The site on this target posed a mixed chemical problem: acidic side chains lay among aliphatic and aromatic ones, across both strands and loops, so a binder had to cover nonpolar surface without leaving nearby carboxylates stranded. The target was a Por secretion system C-terminal sorting domain-containing protein from Flavobacterium, possibly just one domain of it, and the binder was an antibody Fv. All structures and binding effects were predicted by computation, and none was measured.

Target sequence: MKSIQKLSLIAIFLLANLNSYTIDGEFFLNVKNTKGNEISFSMNGIEKALIAIYDAENELVYSENAKGQNGIIKHYDLADLPMGTYTLVVTTALKEVKHEIKVNSGNSVLNRRAYLEVYKNSFKNNSLVSK

Starting design: VH: QVQLQESGAELVRPGASVKLSCKASGYISTRSTSNWVKQRPGQGLEWIGNIFIYYGITNYNQKFKDKATLTVDKSSNTAYIQLSSPTSEDSAVYYCTRSLLSKYYWGQGTTLTVSA VL: DIQLTQSPALMSASPGEKVTMTCSASSSVAYMYWYQQKPRSSPKPWIYLTSKLQSGVPARFSGSGSGTSYSLTISSMEAEDAATYYCQQKYSYPYTFGGGTKLELK

Predicted structure:
Amino acid sequence: MKSIQKLSLIAIFLLANLNSYTIDGEFFLNVKNTKGNEISFSMNGIEKALIAIYDAENELVYSENAKGQNGIIKHYDLADLPMGTYTLVVTTALKEVKHEIKVNSGNSVLNRRAYLEVYKNSFKNNSLVSK
Amino acid sequence: QVQLQESGAELVRPGASVKLSCKASGYISTRSTSNWVKQRPGQGLEWIGNIFIYYGITNYNQKFKDKATLTVDKSSNTAYIQLSSPTSEDSAVYYCTRSLLSKYYWGQGTTLTVSA
Amino acid sequence: DIQLTQSPALMSASPGEKVTMTCSASSSVAYMYWYQQKPRSSPKPWIYLTSKLQSGVPARFSGSGSGTSYSLTISSMEAEDAATYYCQQKYSYPYTFGGGTKLELK
């Protein structure tokens, strides 16, 4: 029975390595200290993300497909936005996160904590066994 | 490629109201902001005001509050500046701008000449 | 209103010289914006948020400063850099411009 156990261990090891390859798109949004009407953030370890900003009426203000080699860094000038609450949405293949932006006269603040983080359905379906 | 297409040069008599236009070509959200900037011959730049295209909210330089009226047509993504009771001091190049976050676009300017 | 004073109003530089021009604000602002304008052309966005170069701006340009004192530097003058440069603040309305610095090729 030792050869069957060895085969199972090798297969488990190979599957574990394949599974580590499939976690692309995981990130933390690292909010940078800024002043005035700048917001700035980085996302280490990803090469692609959809970045979108919505207004308080949930209408799209701006979007871009951001790319980087060793992560993504963005600096946005909010001086020409009306005062109010906005939502930064960052989407990768793995998940979508939302952060609040407050735009005030001469001061804009990107909240360091996401208020929503939702993993994609395909990841949820693949990672969860039934109840 | 966003480009701003400003209306053509204008020659007007004193007192004859004039309306200059600025249409965005290419895609830019109507959540962008249009600014208007004046430059008299051999002079620097003066900020006239801005208008948030979608919301219609305007902010004016006090100097131009009774001279300029900023409006928009959201369906055509076009910004306008209307100058009331023009005088020779209003003869200048008028630039429209459009901005959204860290993207900034300028038109080529419209020359307004108010005859003596 | 926040007044911006650019200095010098007029300067000349030979190819290869380092060029520095300044923009002083009458009260503290968070960032400065810079524009390049050549004769018979519209101003071009050049530097935003004090130090960030617009796309297509040569790396020999840099911006710096804080509070009330800001500068634009060209590390090595090129003939194509001859232009008038304007600063602008977007800290409070009205979003005023400086009077300009005209840079000529010597």

Numbering runs sequentially along each chain, without an antibody scheme. Binder residues are marked heavy or light, and unmarked residues belong to the target. Each mutant was made from the working design, the best so far, and compared with it.

Heavy Y54N replaced a CDR-H2 tyrosine that only brushed E57. With the substitution introduced, predicted affinity held steady, and the working design stayed as it was. The asparagine made no lasting contact, and heavy L101 lost touch with L78. The ring had apparently contributed little in this setting.

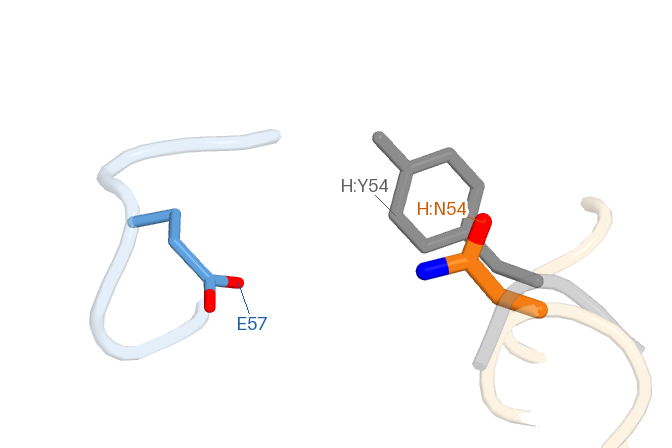
Heavy Y54N beside target E57, with the old side chain in gray, the new one in orange and target residues in blue. Throughout, dashed lines are the polar contacts of just the one model drawn; a bond that most other predictions lack is treated as absent in the text.

Heavy K103S shortened a CDR-H3 lysine that grazed Y62. This mutant was modelled to grip the target about the same and was not kept. The serine had no stable partner, which suggested that neither the length nor the charge of the lysine mattered much.

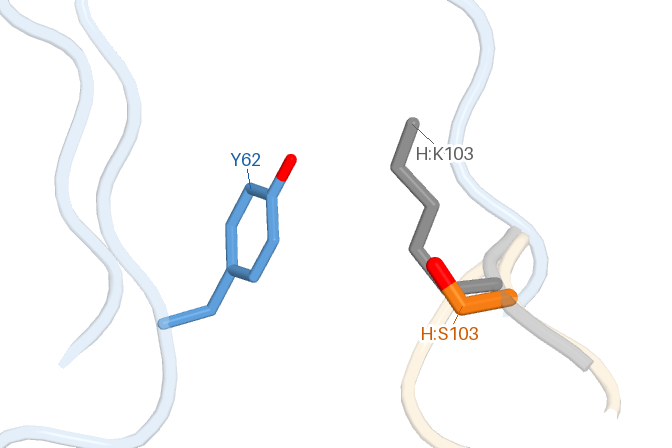
Heavy K103S beside target Y62.

Light L49N changed a CDR-L2 leucine that rested against E38 and D77. The mutant was predicted to bind less tightly and was dropped. The asparagine scarcely reached either residue, and heavy L101 lost L78, although light K52 gained a salt bridge to E38. Even between acidic residues, a nonpolar side chain seemed to fit better than an amide, perhaps by covering their carbon atoms.

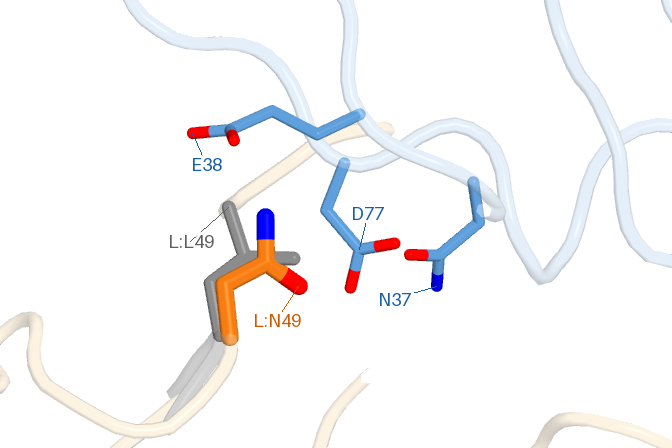
Light L49N with target N37, E38 and D77.

Heavy R31S removed a CDR-H1 arginine that formed a salt bridge with D55 and lay against E59 and V61. Computed binding was weaker than for the working design, so the arginine stayed. The serine touched only V61, and heavy L101 again lost L78. Serine was probably too small to cover this patch, and it offered nothing in place of the lost contacts.

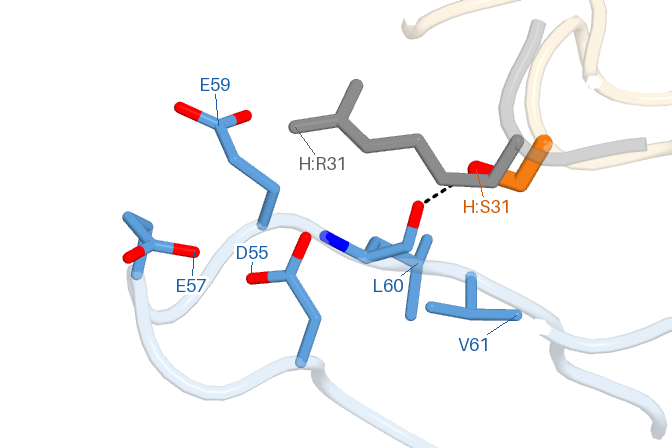
Heavy R31S with target D55, E57, E59, L60 and V61.

Light Y95R exchanged a CDR-L3 tyrosine that hydrogen-bonded to the backbone of A79. It gave an improved predicted affinity, and this mutant became the working design. The arginine made the same backbone bond, so the contacts did not explain the gain. A positive charge near D80 may have helped.

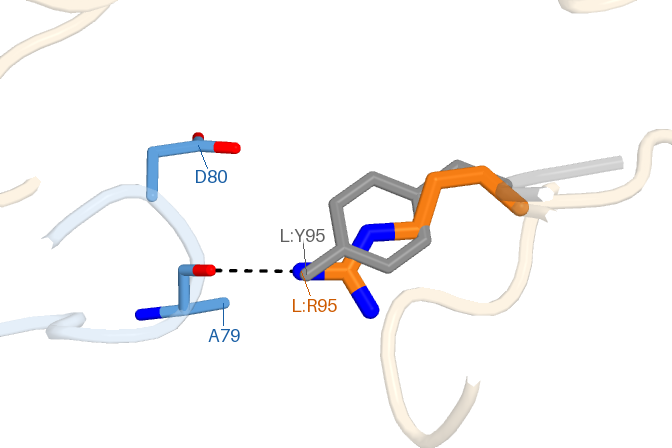
Light Y95R with target A79 and D80.

Light R95V then replaced that arginine, the new partner of the A79 backbone. With valine introduced, predicted affinity fell, and the arginine was retained. The valine made no persistent contact, while light K90 picked up a salt bridge to D77. Tyrosine and arginine both carry a hydrogen-bond donor on a long side chain, and valine's lack of reach and polarity was the likely cause.

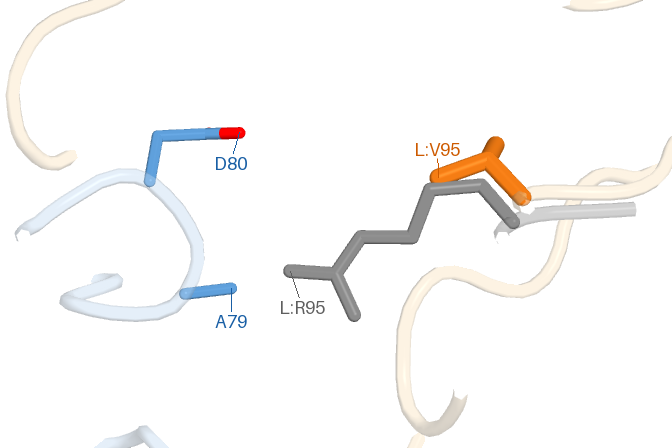
Light R95V with target A79 and D80.

Heavy Y104R altered a CDR-H3 tyrosine that hydrogen-bonded to D77. The modelled grip on the target was about the same, and the substitution was not adopted. The arginine formed a salt bridge with D77, but heavy L101 lost I53 and heavy S102 lost its bond to the D77 backbone. Those losses may have offset any benefit from the charge pair.

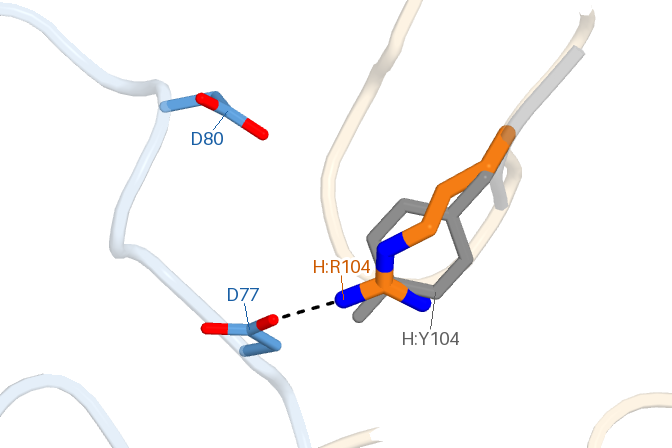
Heavy Y104R with target D77 and D80.

Light L49I returned to the leucine lying against E38 and D77. This mutant was expected to bind about as tightly as the working design, which kept its leucine. The isoleucine preserved both contacts, and light K52 again bridged to E38. Set beside the asparagine, this suggested that nonpolar bulk mattered here more than the exact branching.

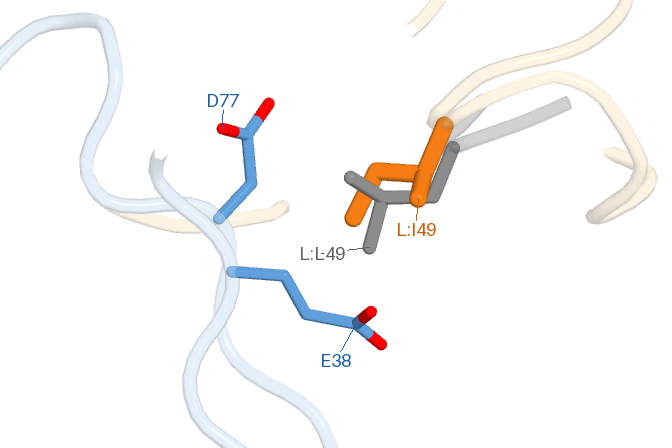
Light L49I with target E38 and D77.

Heavy K103M put an uncharged chain of similar length in place of the lysine at the edge of Y62. Computed binding was about as strong as before, and the lysine stayed. The methionine settled against Y62, but the closer contact apparently added little.

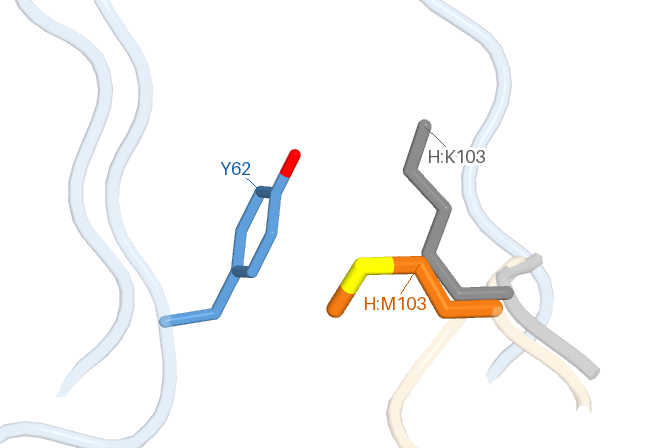
Heavy K103M beside target Y62.

Heavy S102H enlarged a CDR-H3 serine that hydrogen-bonded to the backbone of D77. Predicted affinity was conserved, and the mutant was set aside. The histidine gave up that bond and leaned on Y62 and Y76, plausibly an even trade of a polar contact for aromatic packing.

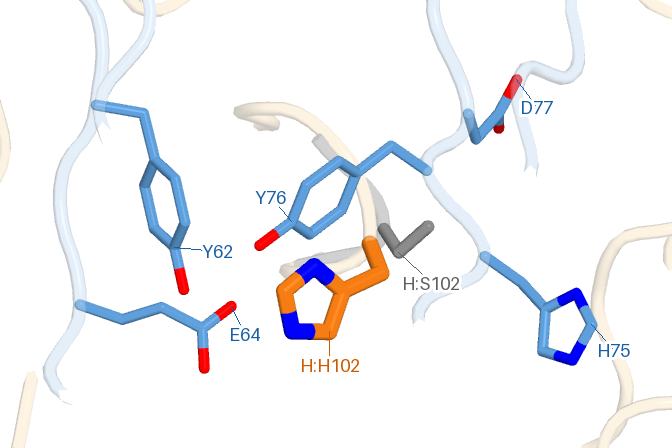
Heavy S102H with target Y62, E64, H75, Y76 and D77.

Heavy L101R changed a CDR-H3 leucine nestled among I53, Y62, Y76 and L78. With the substitution introduced, predicted affinity fell sharply, and the leucine was retained. The arginine held on to Y62 alone. A charged group is costly to bury among nonpolar side chains, which probably kept it from filling the hydrophobic pocket.

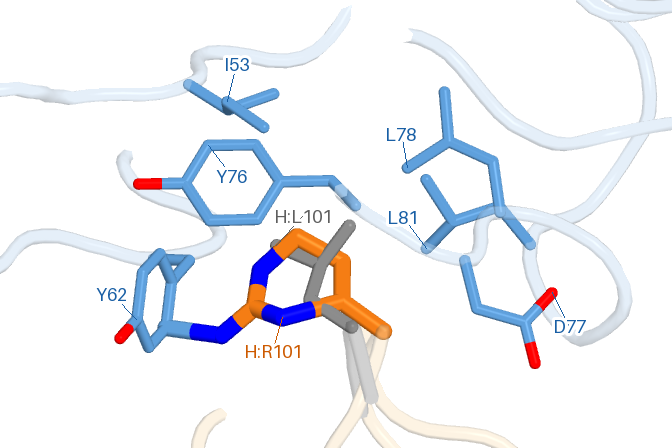
Heavy L101R with target I53, Y62, Y76, D77, L78 and L81.

Heavy K103F placed a ring where the lysine skimmed Y62. The mutant was modelled to grip about as well as the working design and was not carried forward. The phenylalanine lay against Y62, as methionine had. With serine, methionine and phenylalanine all matching lysine, this position appeared to be peripheral.

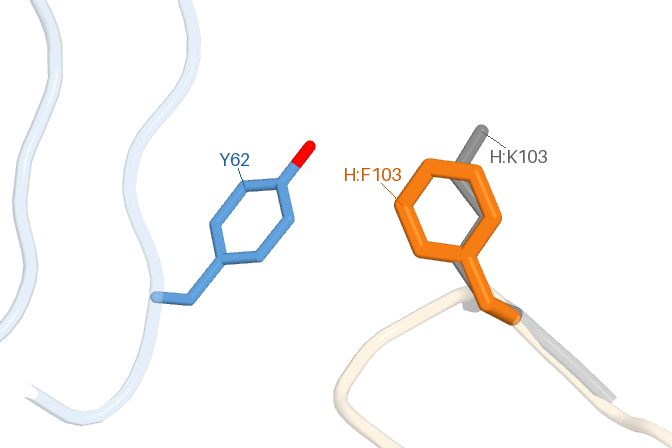
Heavy K103F beside target Y62.

Light Y31F removed the hydroxyl from a CDR-L1 tyrosine that lay along K35 and E38 and hydrogen-bonded to both E38 and the K35 backbone. The mutant was predicted to bind about as tightly, and the tyrosine stayed. The phenylalanine lost those bonds but covered K35, G36 and E38. The hydrogen bonds seemed to bring little net benefit, perhaps because water could substitute for them.

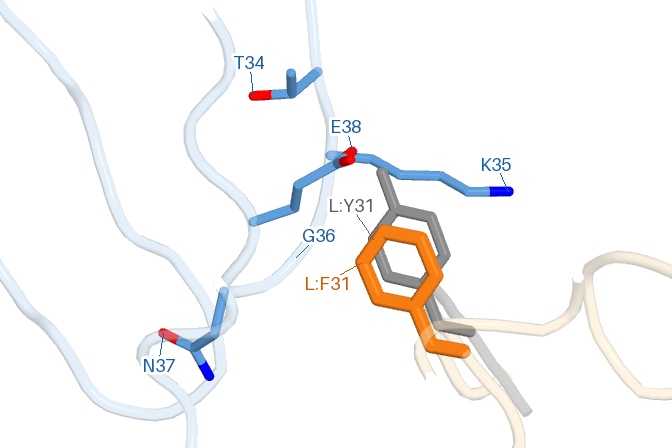
Light Y31F with target T34, K35, G36, N37 and E38.

Heavy R31F revisited the arginine that paired with D55 and touched E59 and V61. Computed binding was stronger, and this mutant became the working design. The phenylalanine gave up the salt bridge but spread over E59, L60 and V61, and heavy Y54 came to rest against E59. Taken with the serine result, this implied that covering the patch mattered more than pairing with D55.

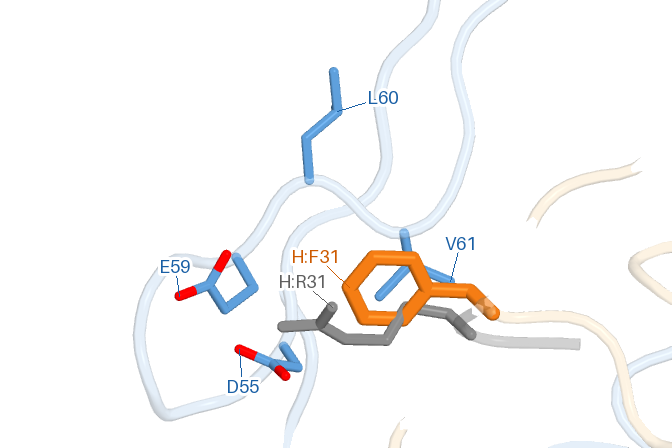
Heavy R31F with target D55, E59, L60 and V61.

Heavy T33Y enlarged a CDR-H1 threonine that hydrogen-bonded to the backbone of D80. Predicted affinity was severely compromised, and the threonine was retained. The tyrosine lost that bond while contacting D80, L81 and P82, and heavy L100 gained V61. Meanwhile, heavy F31 lost L60, heavy F52 lost L81 and heavy Y54 lost E59. The ring probably crowded its neighbors out of place.

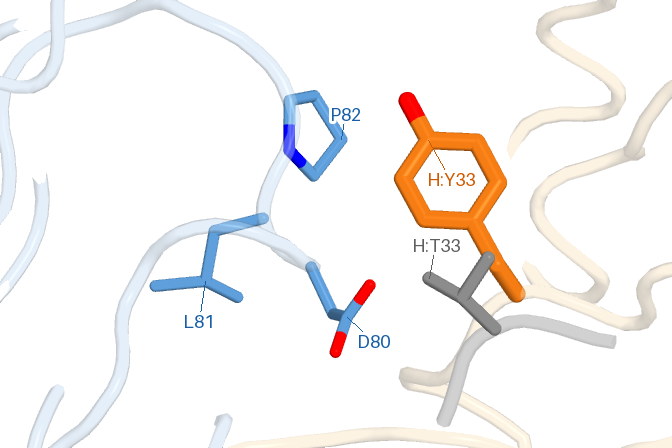
Heavy T33Y with target D80, L81 and P82.

Light Y91P replaced a CDR-L3 tyrosine that rested on G106. With proline introduced, predicted affinity held steady, and the working design was unchanged. The proline touched N37 and A79 instead, light K90 gained packing against D80, and light R95 formed a salt bridge with D80. These contacts may have merely made up for the lost ring.

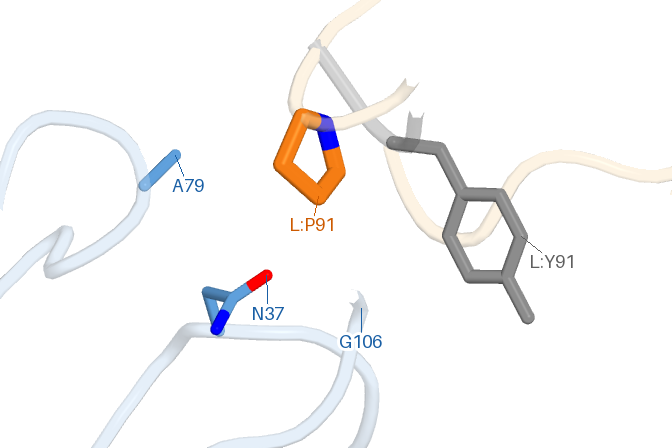
Light Y91P with target N37, A79 and G106.

The best design overall carried light Y95R and heavy R31F. It was predicted to bind better than the starting design, and its interface was modelled with confidence.

Final design: VH: QVQLQESGAELVRPGASVKLSCKASGYISTFSTSNWVKQRPGQGLEWIGNIFIYYGITNYNQKFKDKATLTVDKSSNTAYIQLSSPTSEDSAVYYCTRSLLSKYYWGQGTTLTVSA VL: DIQLTQSPALMSASPGEKVTMTCSASSSVAYMYWYQQKPRSSPKPWIYLTSKLQSGVPARFSGSGSGTSYSLTISSMEAEDAATYYCQQKYSYPRTFGGGTKLELK

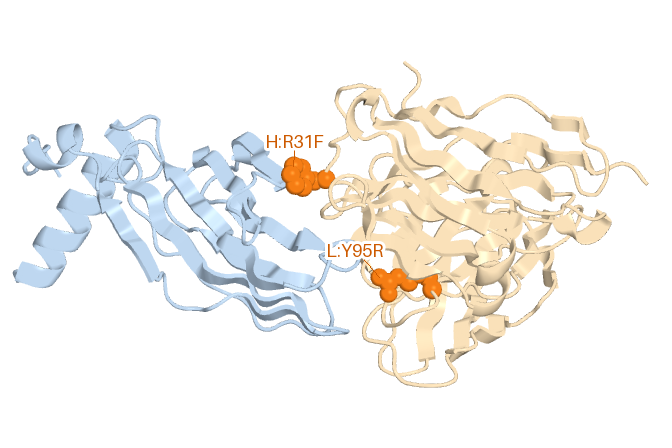
The whole final complex, with the target in pale blue, the binder in pale orange and the side chains that differ from the start as orange spheres.

The predictions favored a leucine at heavy 101 in the pocket formed by I53, Y62, Y76 and L78, an aromatic ring at heavy 31 over E59, L60 and V61, and an aliphatic side chain at light 49 against E38 and D77. They also favored a small polar residue at heavy 33 for the D80 backbone, and a long donor at light 95 for the A79 backbone, with arginine the best of those tried. Heavy S99 and light K90 engaged D80, light Y33 engaged D77, and heavy F52 and heavy Y55 covered P82, but these were never varied.

Heavy 54, 102, 103 and 104 and light 31 and 91 tolerated the substitutions tried, without predicted gain. The changes to avoid were charge in the hydrophobic pocket, bulk at heavy 33, an amide at light 49, and short side chains at heavy 31 or light 95. Despite the acidity of the site, an added salt bridge was no guarantee of better predicted binding.